Reading a nanobody's interface with a DUF1819 family protein

The target is a DUF1819 family protein from Coriobacteriia, possibly a single domain of it. The site is largely helical, bordered by loops, and mixes charged, polar and hydrophobic side chains. The binder is a 116-residue nanobody, numbered sequentially rather than by an antibody scheme.

Target sequence: MTGNERQKYSLSFTSIGARRLETAEVARAFVETSDWAEVRRRIVEDDIISLNKESTRKRVGAEIIKRLKMLDADELAFLADAIDDDQLAMTWLAICRTYQVLYSFSTDVVAARFSNMVPDVPRTAWAAFVDEQSVDHPELSRLTEKSLKQLEFRAFGMLRECRLLDNAGNITPLYPSLRFADLIRERAPQDIELFPKAGVLL

Starting nanobody: QVQLVESGGGLVRTGGSLRLSCAASGSISGILAMKWYRQAPGLQREWIATIPTFPYPYYASSVEGRFTGSRENEETVYLYLNNLEPEDTAVYYCEVVISDSIDDYWGQGTQVTVSS

Predicted complex (target, then binder):
């Protein structure tokens, strides 16, 4: 994980949240068209994600497309038809493949605490994690207090939107289908570690 | 503005090895991953490997254990093809995923031919 990786963390996940329903709709559009340019046109012109302002559709659409480019065609096809916990799990997977800080937090803190029978993720766990990550990622140290709070607020918001945390900060595992588990084990078995292990993910 | 060049293909015997490379050039900022695909004649393009900037490469089950990806630098990755079989004969393509562009960037491909 560490060592020669000195690429700056992208922290732009603060722009839109998890957007699980819009994410699934964009995945469906890509499965239908196999053409990200046409998907962009549908988002902006045909408003397939149901957002009032064109500027919002452009911004949200671009972020979702970026996240979904981290999935392969079979993963996108699965997401396009996914419901319930499968949809949430695929959404979180795409986010974490895009944002290394969230990937690491999900594996090293959220899923790890669940495996160790620690039931919650307090804001102090996020703060400690960010301090630890700052050793190899000095861009985190250069953020203002306001920006750090925004990162925290958005990170926890997305975990709640994906139902990986409840409103009290307790870890709530997802129960995706066997099809989800088989797909990820075939593609990227280590990505199972993103999730608190329950049900078929054990 | 982004260009990809795959190289390293060729003719090898069954059991042989090759190293493919994919080099991105142009105005590149924020590469998230470089992905490998292959296409045999008459078949659809098959995803075989993803080499993300983090945390580690991952592979389709058809090549797991035989193919290994590595990143040389931000713009260049390798795919080591070991213990090649005739079924691995295909044109191998690289795709790059870039954080500030949602356009698709593909190379022209490099031919791998495995003889019995």
């Amino acid at each position: 994980m560490t060592g020669n990786e000195r690429q700056k963390y992208s922290l732009s996940f603060t722009s839109i949240g998890a957007r699980r329903l819009e994410t699934a709709e964009v995945a469906r559009a890509f499965v239908e068209t196999s053409d990200w340019a046409e998907v962009r046109r549908r988002i902006v012109e045909d408003d397939i994600i149901s957002l009032n302002k064109e500027s919002t559709r452009k911004r949200v659409g671009a972020e979702i497309i970026k996240r979904l480019k981290m999935l392969d065609a079979d993963e996108l096809a699965f997401l396009a038809d996914a419901i319930d916990d499968d949809q949430l799990a695929m959404t979180w997977l795409a986010i974490c493949r895009t944002y290394q800080v969230l990937y690491s937090f999900s594996t090293d803190v959220v899923a790890a605490r669940f495996s160790n029978m620690v039931p919650d993720v307090p804001r102090t766990a996020w703060a400690a994690f960010v301090d630890e990550q700052s050793v190899d990622h000095p861009e985190l140290s250069r953020l203002t207090e306001k920006s750090l709070k925004q990162l925290e607020f958005r990170a926890f918001g997305m975990l709640r939107e994906c139902r990986l945390l409840d409103n009290a900060g307790n870890i709530t595992p997802l129960y995706p289908s066997l099809r989800f588990a088989d797909l990820i084990r075939e593609r990227a078995p280590q990505d199972i570690e993103l999730f608190p292990k329950a049900g078929v993910l054990l | 503005q982004v260009q990809l060049v795959e190289s390293g293909g060729g003719l090898v015997r069954t059991g042989g090895s090759l190293r493919l490379s994919c080099a991105a050039s142009g105005s590149i900022s924020g590469i998230l991953a470089m992905k490998w695909y292959r296409q045999a004649p008459g078949l659809q393009r098959e995803w075989i490997a993803t080499i993300p900037t983090f945390p580690y490469p991952y592979y389709a089950s058809s090549v797991e254990g035989r193919f290994t990806g590595s990143r040389e630098n931000e713009e260049t990755v390798y795919l080591y093809l070991n213990n090649l079989e005739p079924e691995d004969t295909a044109v191998y393509y690289c795709e790059v995923v870039i954080s500030d562009s949602i356009d698709d960037y593909w190379g022209q491909g490099t031919q791998v031919t495995v003889s019995s």

Every structure and binding change here is computed, reflecting how a structure prediction model judges each variant's interface, and none is measured. All changes are to the nanobody, and each design is built from and compared with the working design, the best so far.

1. What does Phe54Tyr do in CDR2? Prediction: The design is less likely to bind, by the model. Both rings rest against target Gln100 and Tyr103, so the contacts do not explain the drop. The added hydroxyl may cost some desolvation without finding a partner.

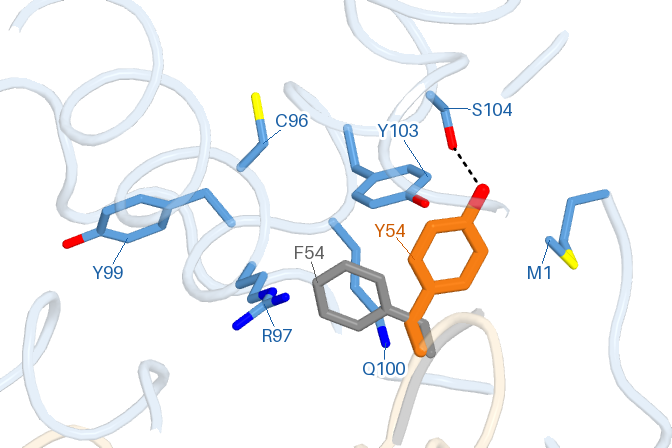
Phe54Tyr near target Gln100 and Tyr103, with the old side chain gray, the new one orange and target residues blue. Dashes in these pictures mark polar contacts in a single prediction; some don't hold up in repeat predictions, and the text doesn't count them.

2. How does Ile31Leu + Tyr56Lys + Tyr59Leu fare? Prediction: Predicted affinity falls. In CDR2, Tyr56 lies against target Gln190 and hydrogen-bonds to that residue's backbone and to target Asp191, whereas lysine only grazes target Pro189. This is the likeliest cause, since CDR1 position 31 keeps its backbone hydrogen bond to target Gln7 and position 59 is peripheral either way.

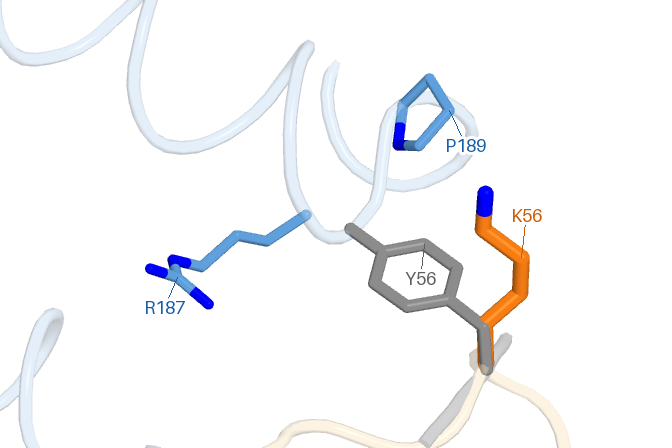
Tyr56Lys near target Arg187 and Pro189, with the old binder laid onto the new pose.

3. What follows from Thr53Asn + Pro55Ala + Tyr59Trp, all in CDR2? Prediction: By the model, binding becomes less likely. Asn53 loosens threonine's contact with target Gln7, Ala55 gives up proline's contact with target Tyr103, and Trp59 stays at the margin. The binder's unchanged Tyr56 also loses its hydrogen bonds, perhaps because the loop needs proline's rigidity to position it.

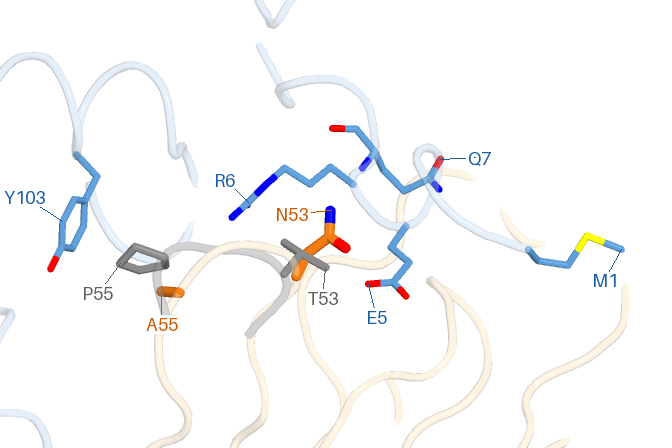
Thr53Asn and Pro55Ala near target Arg6, Gln7 and Tyr103.

4. What is the effect of Ile102Ala in CDR3? Prediction: Predicted affinity is essentially unchanged. Isoleucine leans on target Arg40 and Ile65, while alanine sits against target Ala62 and Ile65. Both hydrogen-bond to target Arg40 and Lys69 through the main chain, which may be why the larger side chain is dispensable. The starting sequence remains the working design.

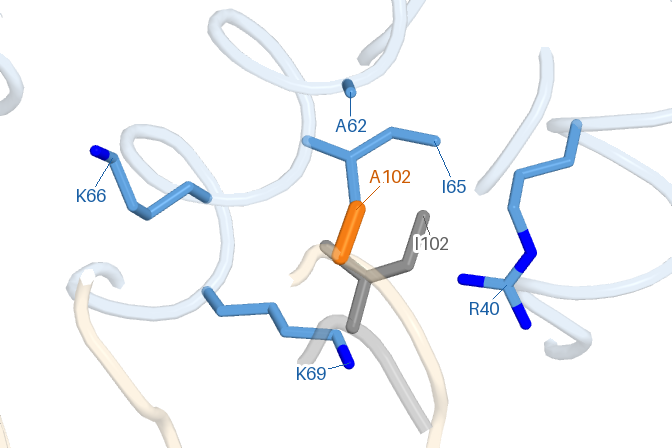
Ile102Ala among target Arg40, Ala62, Ile65 and Lys69.

5. How does Phe54Tyr + Tyr56Gly + Ser99Ala compare? Prediction: This design is less likely to bind, by the model. Gly56 has no side chain to replace tyrosine's contacts with target Gln190 and Asp191, and Tyr54 keeps target Gln100 but loses Tyr103. The gains, including a backbone hydrogen bond from CDR3's Ala99 to target Lys66, apparently fail to compensate.

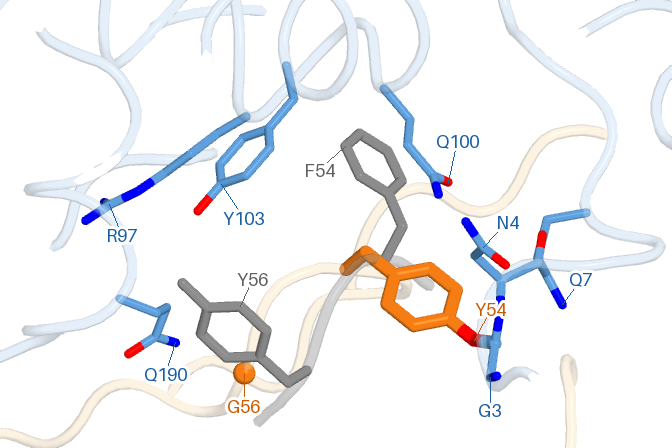
Phe54Tyr and Tyr56Gly near target Gln100, Tyr103 and Gln190.

6. What happens with Ile31Arg + Tyr59Leu + Ser99Arg? Prediction: Predicted affinity falls sharply. The model cannot place this binder reliably, so its contacts cannot be read. Ser99 lies close to target Lys66, and arginine there could be repelled, but the other two changes may also contribute.

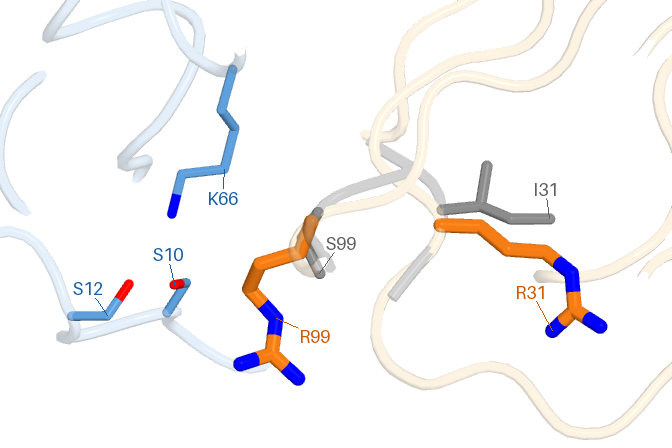
Ser99Arg and Ile31Arg with target Ser10, Ser12 and Lys66.

7. And with Phe54Leu + Ile102Arg + Asp104Ala? Prediction: The design is far less likely to bind, by the model. No trustworthy arrangement of the complex emerges. The changes remove the ring beside target Tyr103, bring a positive charge near target Arg40 and Lys69, and delete Asp104's salt bridge to that lysine. Any of these could be costly.

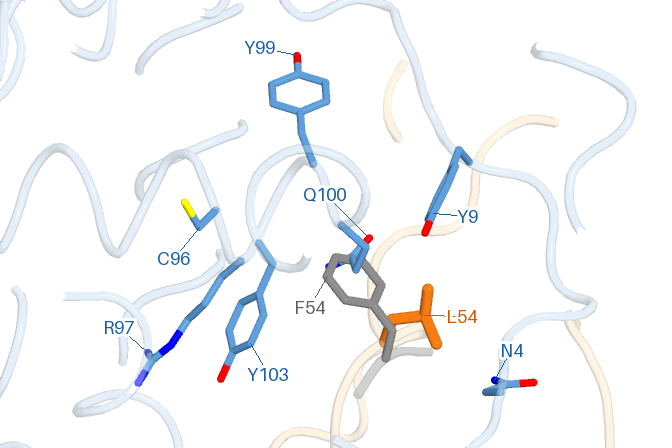
Phe54Leu near target Cys96, Gln100 and Tyr103.

8. Where does Ala33Phe + Ser99Asp + Ile102Phe lead? Prediction: Predicted affinity falls. The binder shifts on the target. CDR1's Phe33 adds target Lys69 to alanine's contact with Met70, Asp99 forms a salt bridge with target Lys66, and Phe102 reaches target Val44 and Lys58. However, position 102 loses its hydrogen bond to target Lys69, and the binder's Leu32 leaves target Met70. The two rings may gain their contacts by displacing a better fit.

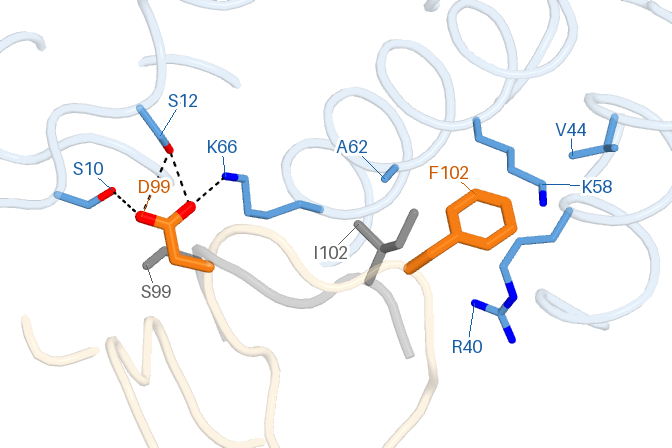
Ile102Phe and Ser99Asp near target Arg40, Val44, Lys58 and Lys66, with the old binder laid onto the new pose.

9. What does Ser99Asp do alone? Prediction: The model finds binding about as likely as before. Where serine only brushes target Lys66, aspartate forms a salt bridge with it and hydrogen-bonds to target Ser10 and Ser12. Meanwhile the binder's Ile102 loses its hold on target Ile65 and Lys69, so gains and losses may cancel. The change is not kept.

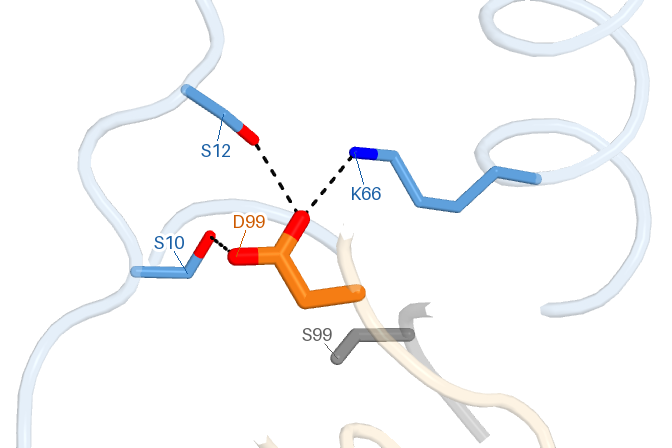
Ser99Asp with target Ser10, Ser12 and Lys66.

10. How does Phe54Ser + Tyr58Lys + Ser99Gln fare? Prediction: There is a steep fall in predicted affinity. The binder's placement becomes too uncertain to interpret. CDR2 gives up both the Phe54 ring and Tyr58, which hydrogen-bonds to target Arg97 and lies against it and Ala188. Losing both surfaces is a plausible cause, though Gln99 cannot be excluded.

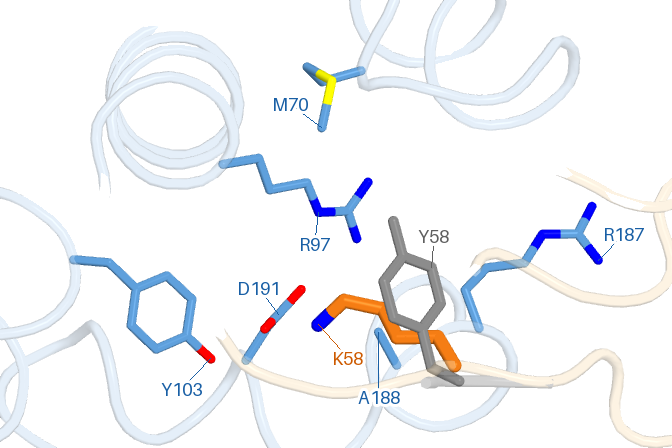
Tyr58Lys near target Met70, Arg97 and Ala188, with the variant laid onto the earlier design's pose.

11. What comes of Pro55Lys + Tyr56Val + Ile102Leu? Prediction: Binding is less likely, by the model. Lys55 still meets target Tyr103, but the binder's Phe54 no longer does. Val56 cannot make tyrosine's hydrogen bonds and scarcely reaches target Gln190. Leu102 moves against target Ala62 and loses the hydrogen bond to target Lys69. Both loops give something up, so the cost may be shared.

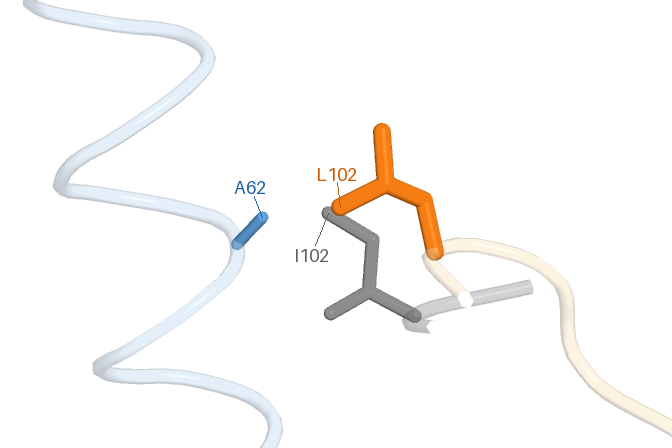
Ile102Leu beside target Ala62, with the old binder laid onto the new pose.

12. What is the result of Phe54Tyr + Tyr58Arg + Ser99Ala? Prediction: Predicted affinity rises. Arg58 retains tyrosine's contact with target Arg97 and Ala188, and trades the hydrogen bond to Arg97 for a salt bridge with target Asp72 and a hydrogen bond to the backbone of target Met70. The binder's Thr50 now bonds to Asp72 too. Tyr54 keeps phenylalanine's partners, and Ala99 gains a backbone hydrogen bond to target Lys66. Arg58 is the likeliest contributor, despite the like charge of nearby target Arg97, since the other two changes also appear in design 5, but it is never tested alone. This becomes the working design.

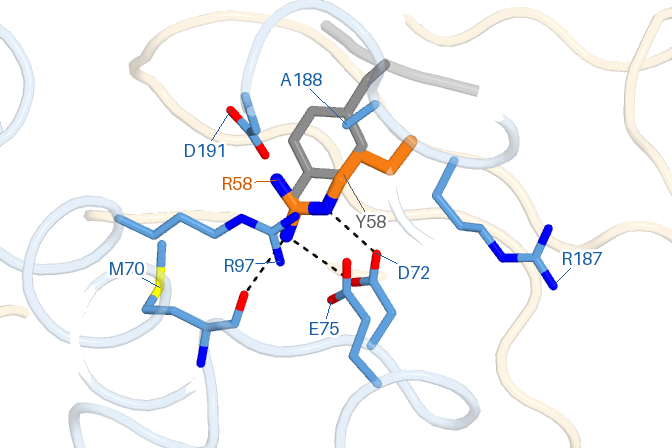
Tyr58Arg among target Met70, Asp72, Arg97 and Ala188.

13. What does Ile102Ala do in this background? Prediction: The design is more likely to bind, by the model. Here isoleucine touches target Arg40 and Ala62, and its backbone bonds only to Arg40. Alanine settles against target Ala62 and Ile65 and restores the backbone hydrogen bond to target Lys69. That bond is already present before the change in design 4, which may explain why the same substitution is neutral there. Ala102 is carried forward.

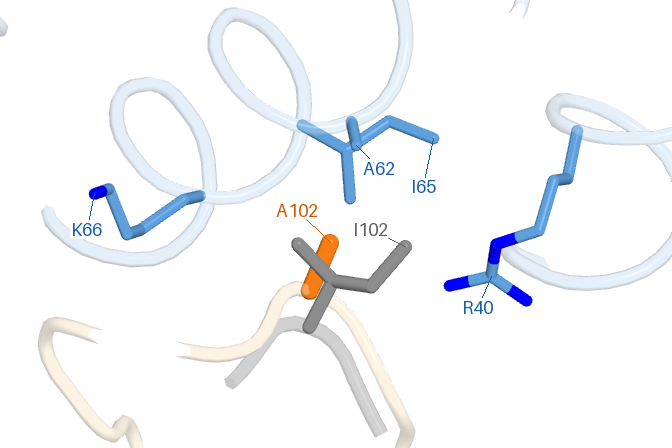
Ile102Ala near target Arg40, Ala62, Ile65 and Lys66.

14. How does Thr53Val + Val97Ile + Ile98Leu compare? Prediction: Again predicted affinity rises. The partners stay the same: position 53 rests on target Gln7, CDR3 position 97 on target Lys69 and Met70, and position 98 only skims target Lys66. Better hydrophobic fit is possible, but the contacts do not show why the design improves. All three changes join the working design.

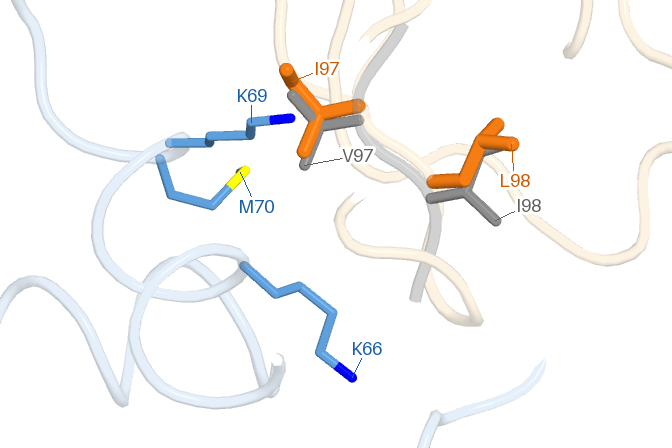
Val97Ile and Ile98Leu near target Lys66, Lys69 and Met70.

15. What follows from Ala33Tyr + Pro55Ser + Tyr59Gln? Prediction: By the model, binding becomes much less likely. The complex has no dependable predicted geometry. Tyrosine may crowd target Met70 where Ala33 fits, and serine removes the proline ring that meets target Tyr103. Position 59 has little contact to lose, although the three effects cannot be separated.

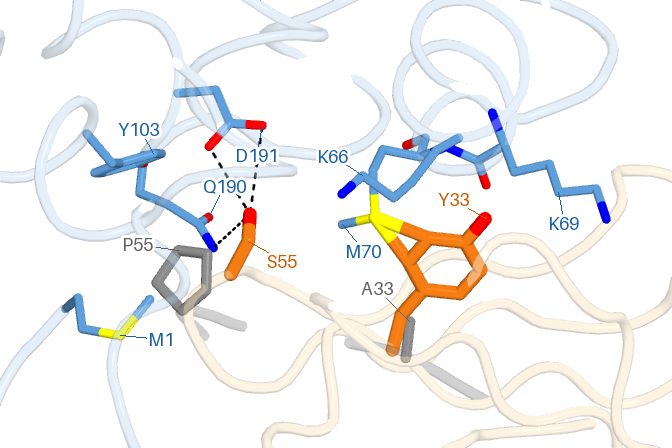
Ala33Tyr and Pro55Ser near target Lys69, Met70 and Tyr103.

16. What about Ile31Val + Asp100Gly + Ser101Thr? Prediction: Predicted affinity holds about level. Val31 preserves the backbone hydrogen bond to target Gln7. In CDR3, position 100 has no lasting partner before or after, and position 101 stays at the fringe of target Lys66. These side chains appear to contribute little, and the working design stands.

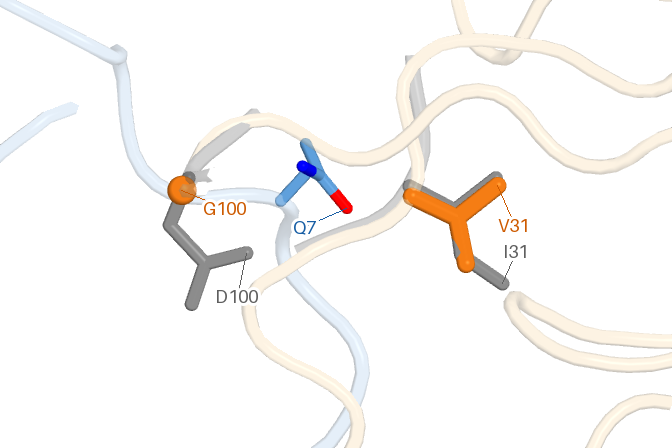
Ile31Val and Asp100Gly, with target Gln7.

17. What is the effect of Ala102Leu? Prediction: Predicted affinity falls. Leucine keeps alanine's contacts and adds one with target Lys66, but the binder's neighboring Asp103 loses its backbone hydrogen bond to target Lys69. The extra bulk may nudge the loop out of position, so Ala102 stays.

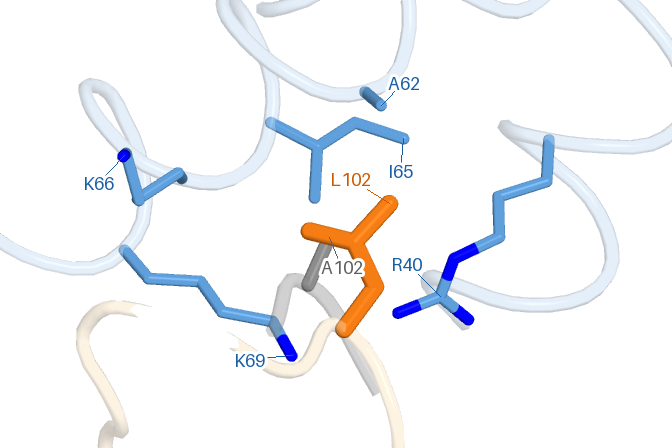
Ala102Leu among target Arg40, Ala62, Ile65, Lys66 and Lys69.

18. How does Leu32Asn + Val53Ala + Tyr59Gly fare? Prediction: The likelihood of binding hardly moves, by the model. In CDR1, Asn32 keeps leucine's contact with target Met70 but not Thr98. Ala53 still meets target Gln7, and position 59 remains marginal. Little is lost, which may explain the tolerance, and the changes are not kept.

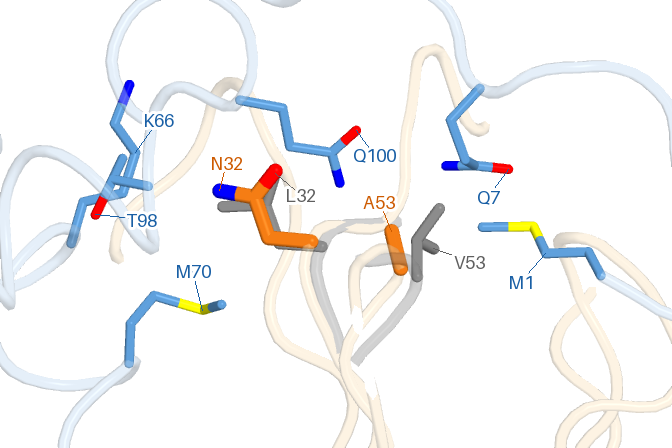
Leu32Asn and Val53Ala near target Gln7, Met70 and Thr98.

The best overall is design 14, which carries Thr53Val + Phe54Tyr + Tyr58Arg + Val97Ile + Ile98Leu + Ser99Ala + Ile102Ala. The model is confident in its interface and finds it far more likely to bind than the starting nanobody.

Final nanobody: QVQLVESGGGLVRTGGSLRLSCAASGSISGILAMKWYRQAPGLQREWIATIPVYPYPRYASSVEGRFTGSRENEETVYLYLNNLEPEDTAVYYCEVILADSADDYWGQGTQVTVSS

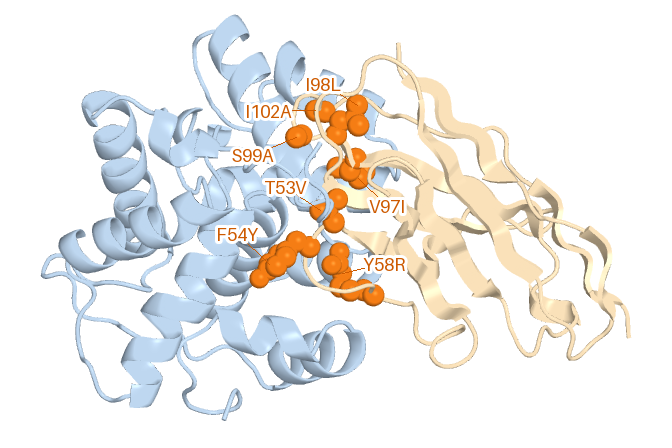
The final complex, with the target pale blue, the binder pale orange and side chains that differ from the start as orange spheres.

In CDR2, the predictions favor an aromatic ring at 54 and proline at 55 against target Gln100 and Tyr103, with tyrosine at 56 on target Gln190. Every design replacing Pro55 or Tyr56 does worse, though always alongside other changes. Arginine at 58, paired with target Asp72, is favored in combination with Tyr54 and Ala99.

Around target Met70, they favor a small residue at binder position 33 and an aliphatic one at 97. In CDR3, alanine suits 102, where main-chain hydrogen bonds reach target Arg40 and Lys69, and Asp104 supplies a negative charge for the same pair. Positions 32, 59, 100 and 101 appear more forgiving. The predictions argue against bulk at 33 or 102, stripping CDR2 of its rings, and adding positive charge to CDR3 where it faces target Arg40, Lys66 and Lys69.